The binder covers a mostly helical patch, with a short stretch of loop, on a DNA helicase from Burkholderiaceae. This surface mixes nonpolar side chains with polar and charged ones.

Target sequence, possibly a single domain of the helicase: MSQLPEYEVVCLDKGNPDLFYESRSMSTLAGQLAQVIQTEGPVSQAVVFKRVTRAWGLSRVGIRIEAHLSALVPRNFARTNDVGTTFYWPEHANPSTWEGVRVPGIDTEARRSIDEIALEELGNAAVYILAQHGGTSRDGLAKAVCRLLGVTRTTAEAGARISQALTHGRVPSVAVVVDGSVHLRK

Starting design, a 64-residue minibinder: SSSSNLSEEERRKIEQELAHDASLLYYLIYKLVFGPKNEAEREEIIQAIVEIIAEMAAKIERLA

The predicted pose of the binder on its target:
Amino acid sequence: MSQLPEYEVVCLDKGNPDLFYESRSMSTLAGQLAQVIQTEGPVSQAVVFKRVTRAWGLSRVGIRIEAHLSALVPRNFARTNDVGTTFYWPEHANPSTWEGVRVPGIDTEARRSIDEIALEELGNAAVYILAQHGGTSRDGLAKAVCRLLGVTRTTAEAGARISQALTHGRVPSVAVVVDGSVHLRK
Amino acid sequence: SSSSNLSEEERRKIEQELAHDASLLYYLIYKLVFGPKNEAEREEIIQAIVEIIAEMAAKIERLA
């Protein structure tokens, strides 16, 4: 198994907050939204909008900023929805077949909470761990996924989200859950 | 009503801004109808709608 890449946070050029809503800034904002998605995707909408908003010297993503930026996200990025949370995917990434797993780097902004990681990536992390260690209990797998991805505590909510990932996307075709144990198929 | 002194370029920019404002309004109205999380969010959405409508009205007056 090759070494896993680190999750990298994009570096955006700064914008003038007084110009944020002006028509002359729209192409710049769309480009910055694309930069975040291409660098950090699969990535939640909240993270994408936070990155751009902060680059323009604004501290909070309120409803007006959310509406403004959502209208500017380029349409060529695939979108998935996970319990009301939109995730954006880099151009040419197919959520149903994407196999990536990204581990934390040293940047504190690069540490992700369990809700900021797409179900597909959580599932891919589970599959990676099963390939390394063989079959494991459901609870053991959840703890190992959290440790691999830098999620500080394995809360009940984190465990539930990881269990959801095991039934999502490509994971059922490569792994099976039997009586609380999870195994790679064959 | 205001006589238009707008260049063709200025008119197109205002029309583009109005199209964008309509997209924002659609997003906000949808969110208002189908899901504010609480009364504070509902009021925030309403205020944003009111502000965008006022801005659109001013732009429409410039096109007249």

All structures and outcomes here come from computation, and none has been measured in the laboratory. Each mutant is made from, and compared with, the best design so far, called the template.

Problem: The starting design has no reliably modelled position on the target, so neither Ser23 in its first helix nor Glu41 in its second has contacts to report. What is the predicted binding outcome of S23K with E41Y?

Solution: An improvement, and this mutant becomes the template. Binder Lys23 rests against target Ala71, despite the like charge of target Arg75 nearby, and binder Tyr41 meets target Ile63. Both may help by covering nonpolar surface, but their contributions cannot be separated.

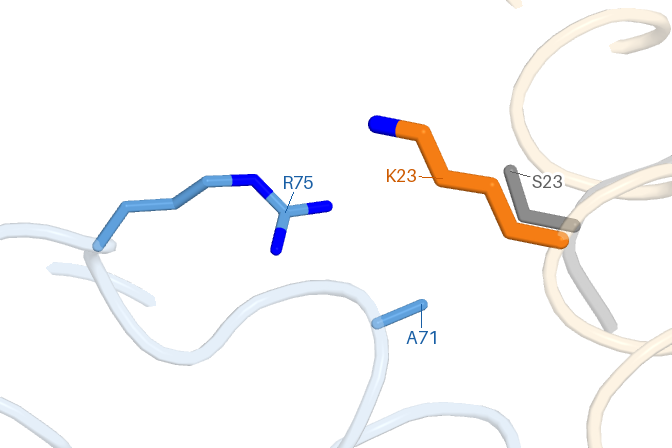
S23K beside target Ala71 and Arg75, with the old side chain in gray, the new one in orange and target residues in blue. The close-ups each come from a single predicted structure, whose polar contacts are dashed; the text counts only contacts that most of the models share.

Problem: Binder Tyr27, in the first helix, hydrogen-bonds to target Glu66 and lies against Glu66, Ala67 and Ser70. Is predicted binding worse or better with Y27Q?

Solution: Far worse, with no dependable placement on the target. Glutamine can form hydrogen bonds, but it probably cannot replace the broad surface of the aromatic ring.

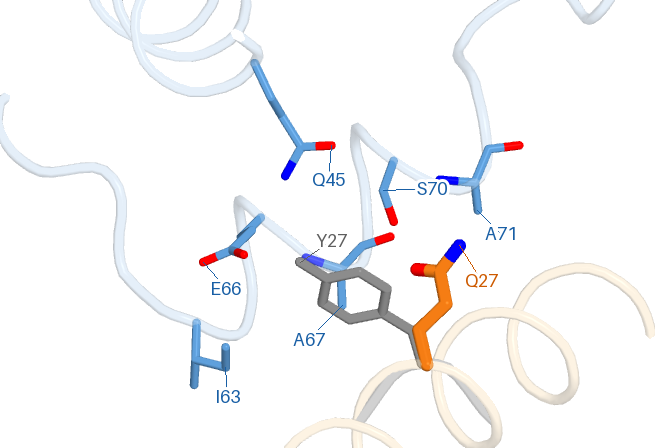
Y27Q laid onto the template's pose, with target Gln45, Ile63, Glu66, Ala67, Ser70 and Ala71.

Problem: In the binder's second helix, Tyr41 touches target Ile63 and Glu55 forms a salt bridge with target Arg64. Would swapping the template for the mutant with Y41G and E55K improve predicted binding?

Solution: No, it is a large setback, and the binder's position becomes uncertain. Glycine removes the ring and tends to destabilize helices, while lysine puts a positive charge near an arginine. Either could be responsible.

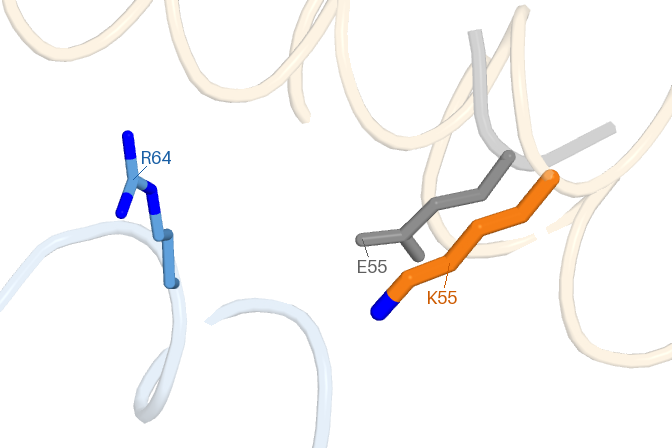
E55K with target Arg64.

Problem: In the binder's first helix, Glu17 touches and hydrogen-bonds to target Ser23, while Leu24 sits against target Ala67 and His68. Imagine a mutant that differs from the template only by E17H and L24W. How would its affinity compare?

Solution: Its predicted affinity is much lower, and no clear binding arrangement emerges. Tryptophan may be too bulky so close to the target helix, and histidine may lose the hydrogen bond to serine.

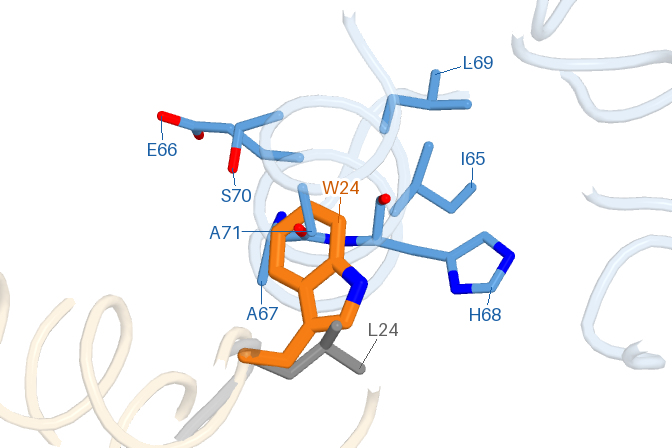
L24W laid onto the template's pose, with target residues Ile65 through Ala71.

Problem: Binder Lys13, in the first helix, only grazes target Ser23, while binder Tyr27 engages target Glu66, Ala67 and Ser70. Does K13H with Y27H compromise predicted binding?

Solution: Yes, severely, leaving no trustworthy model of the complex. Histidine's smaller, more polar ring may fail to span the surface that tyrosine covers. That would agree with Y27Q, although K13H may contribute.

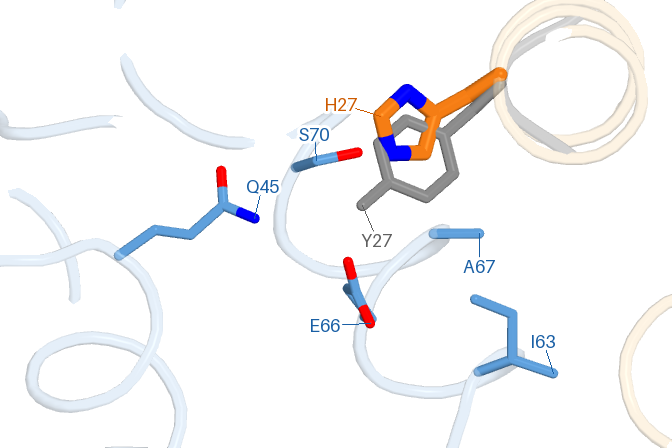
Y27H laid onto the template's pose, with target Gln45, Ile63, Glu66, Ala67 and Ser70.

Problem: Binder Glu44, in the second helix, forms a salt bridge with target Arg60, touches target Ile63 and hydrogen-bonds to that residue's backbone. What is the predicted outcome of E44W?

Solution: A large reduction in predicted binding, with no settled position for the binder. Tryptophan can neither pair with arginine's charge nor accept hydrogen bonds as a carboxylate does, which probably explains the loss.

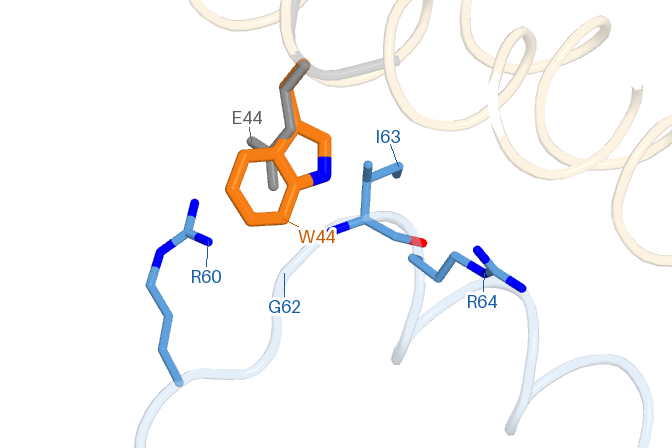
E44W laid onto the template's pose, with target Arg60, Gly62, Ile63 and Arg64.

Problem: Binder Leu24 contacts target Ala67 and His68, and binder Glu44 holds target Arg60 and Ile63. Is binding expected to be worse or better with L24K and E44Q?

Solution: Worse, and the binder cannot be placed reliably. Glutamine keeps glutamate's shape but lacks its charge, while lysine brings a charge into a largely nonpolar contact. Either or both could account for the decline.

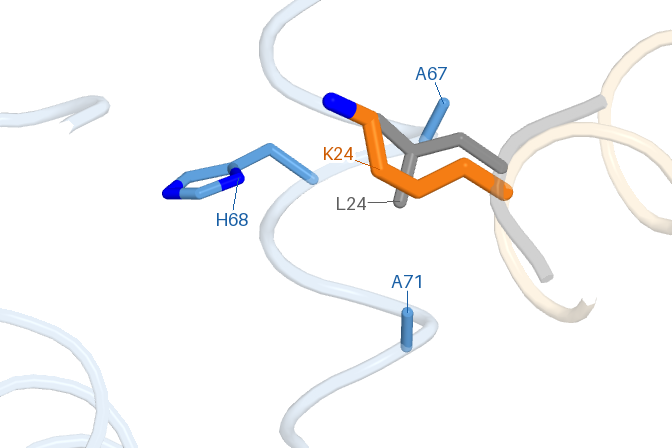
L24K with target Ala67, His68 and Ala71.

Problem: Binder Lys23 lies on target Ala71 near Arg75, and binder Glu55 pairs with target Arg64. Would adopting K23Y and E55W improve modelled binding?

Solution: No, it is a major step back, and the model finds no convincing placement. Tyrosine removes a possible repulsion, but any benefit seems outweighed by the added bulk or the loss of the salt bridge.

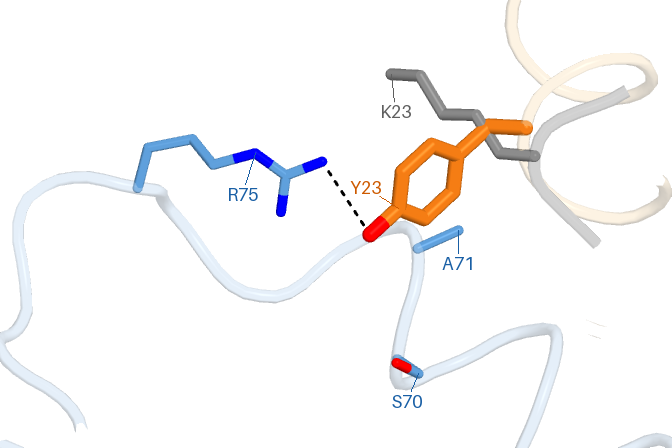
K23Y with target Ser70, Ala71 and Arg75.

Problem: Binder Leu28, in the first helix, contacts target Ile63 and Ala67. Binder Ile52, in the second, just brushes target Arg64. How would the affinity of a mutant with L28M and I52V compare with the template's?

Solution: It is predicted to be higher, and both mutations are carried forward. Met28 touches Ile63 but not Ala67, and Val52 settles against Arg64. Binder Tyr27 and Lys31 now reach Ile63 too, while binder Tyr41 leaves it. The binder also loses Glu17's packing against target Ser23 and Glu51's salt bridge with Arg64. Flexible methionine may let the first helix close around Ile63, though this pair alone cannot show which mutation matters.

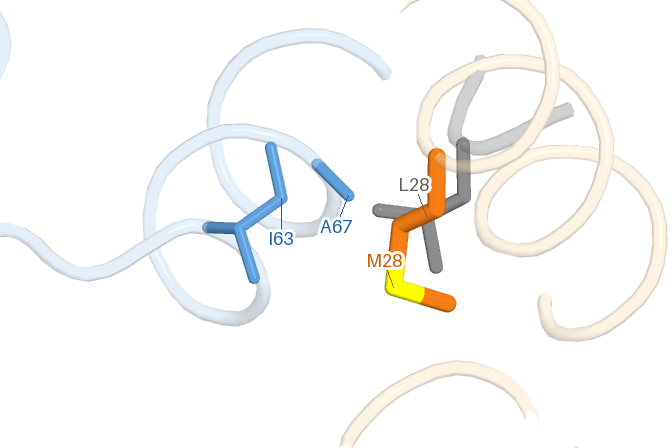
L28M with target Ile63 and Ala67.

Problem: Binder Glu17 now only skims target Ser23, whereas binder Tyr27 covers target Ile63, Glu66, Ala67 and Ser70. Does E17P with Y27R compromise predicted binding?

Solution: Yes, greatly, and no reliable pose remains. Proline can disrupt the first helix. Arginine could in principle pair with Glu66, but it probably shares the difficulty of glutamine and histidine in replacing tyrosine's ring.

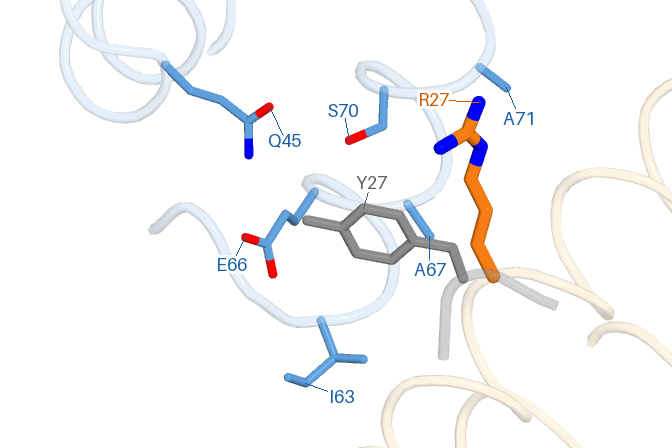
Y27R with target Gln45, Ile63, Glu66, Ala67, Ser70 and Ala71.

Problem: Binder Met28 rests on target Ile63. What is the predicted binding outcome of M28L, which restores leucine while keeping Val52?

Solution: A large reduction. Leu28 touches target Ile63 and Ala67, and binder Glu17 and Glu51 regain their contacts with target Ser23 and Arg64, respectively. However, binder Tyr27 and Lys31 both lose Ile63. This single mutation shows that methionine matters in this template, and suggests that enclosing Ile63 is worth more than the recovered contacts.

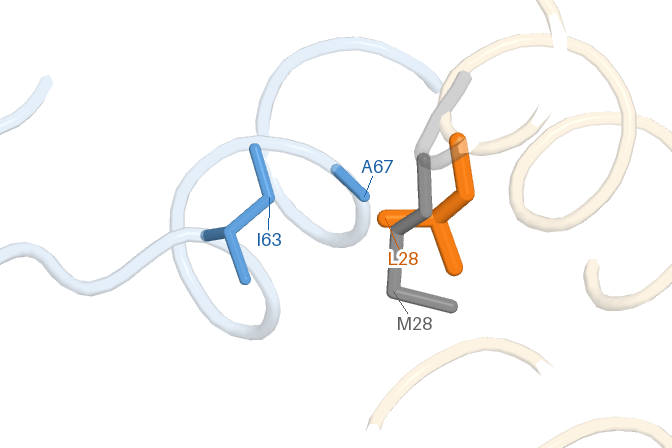
M28L with target Ile63 and Ala67.

Problem: Binder His20, in the first helix, nestles against target Met26, His68 and Leu72 and hydrogen-bonds to His68. Is computed binding worse or better with H20V?

Solution: Far worse. Val20 makes no consistent contact, and the binder shifts. Its Lys23 leaves target Ala71, and its Leu24 moves from target Ala67 and His68 to Arg64. Binder Lys31 gains a salt bridge with target Glu66, and binder Pro36 meets target Gly84. Histidine probably anchors the original arrangement through a reach and a hydrogen bond that valine lacks.

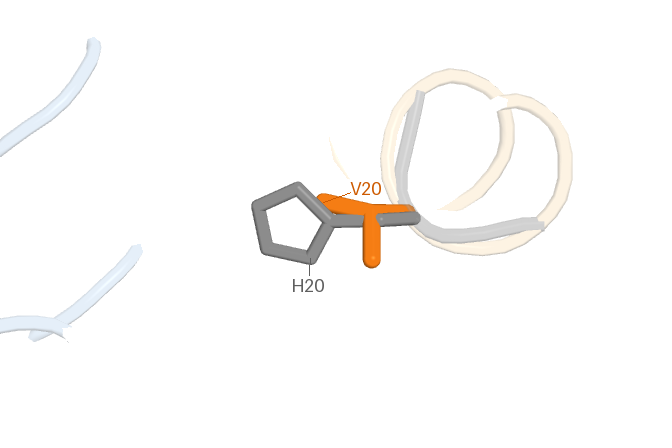
H20V with the old binder laid onto the new pose and no target residue near enough to draw.

Problem: Binder Met28 contacts target Ile63, while binder Asn38, in a loop, has no lasting contact with the target. Would exchanging the template for the mutant with M28L and N38D improve predicted binding?

Solution: No, it is a large setback. Leu28 touches target Ile63 and Ala67, and binder Glu51 pairs with target Arg64, but binder Tyr27 and Lys31 again lose Ile63. Asp38 gains no stable contact. The resemblance to M28L alone points to the loss of methionine as the likely cause.

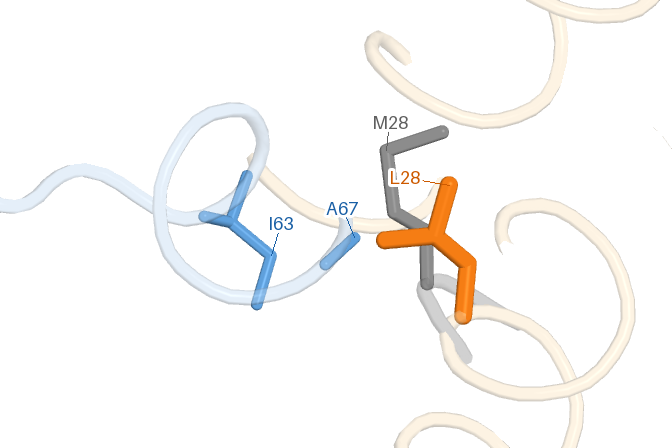
M28L in the double mutant, with target Ile63 and Ala67.

Problem: Binder Leu24 lies against target Ala67 and His68. Imagine changing the template only by L24V. How would the affinity compare?

Solution: It is predicted to be much higher, and this mutant becomes the template. Val24 keeps Ala67 but gives up His68, and binder Met28 now reaches Ala67 as well. A smaller nonpolar side chain may let the helices fit more closely. That would agree with the losses seen with tryptophan and lysine here, although each came with a second mutation.

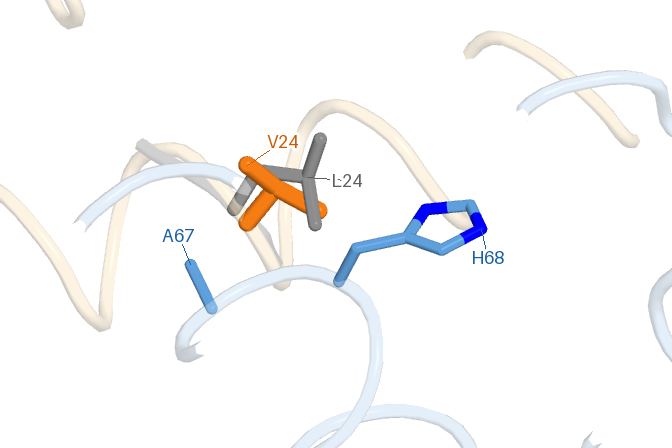
L24V with target Ala67 and His68.

Problem: Neither binder Ser7, in a loop, nor binder Glu61, in the second helix, touches the target consistently. Does S7T with E61D compromise predicted binding?

Solution: No, it roughly matches the template, which is retained. Thr7 and Asp61 also lack steady contacts, so these conservative mutations probably leave the interface undisturbed.

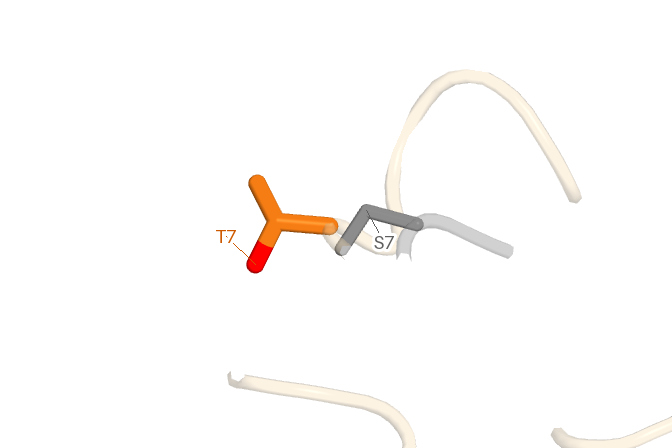
S7T, with no target residue near enough to draw.

The best design overall carries S23K, L24V, L28M, E41Y and I52V. It has a confidently modelled interface and is predicted to bind far better than the starting design.

Final sequence: SSSSNLSEEERRKIEQELAHDAKVLYYMIYKLVFGPKNEAYREEIIQAIVEVIAEMAAKIERLA

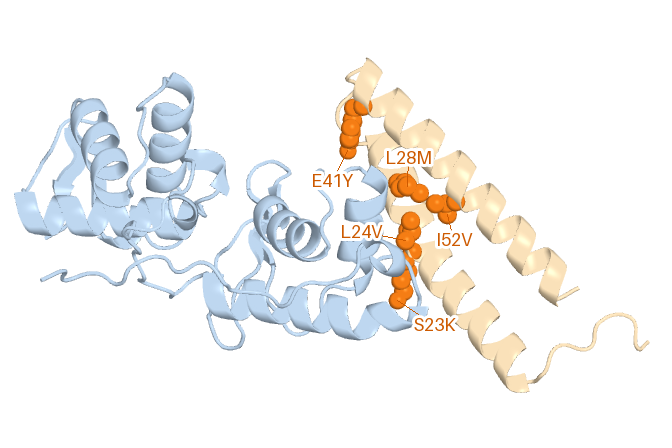
The whole final complex, with the target in pale blue, the binder in pale orange and side chains that differ from the start as orange spheres.

For this target, the predictions favor a first binder helix that fits closely along the target helix running from Ile63 to Leu72. They favor histidine at binder position 20 to hydrogen-bond to target His68, a small nonpolar valine at 24 against target Ala67, and a flexible methionine at 28 over target Ile63 and Ala67. Tyrosine at 27 supplies broad packing and, in the final model, hydrogen bonds to target Gln45 and Glu66. Binder Lys31 and Ile45 help surround target Ile63, while binder Glu17, Lys23 and Val52 add contacts whose individual value is less clear.

On the second binder helix, the predictions favor glutamates at 44 and 55, facing target Arg60 and Arg64, though position 55 is changed only in double mutants. They disfavor removing those negative charges, replacing His20 or Tyr27, returning to leucine at 28 and, less certainly, putting a bulky or charged side chain at 24.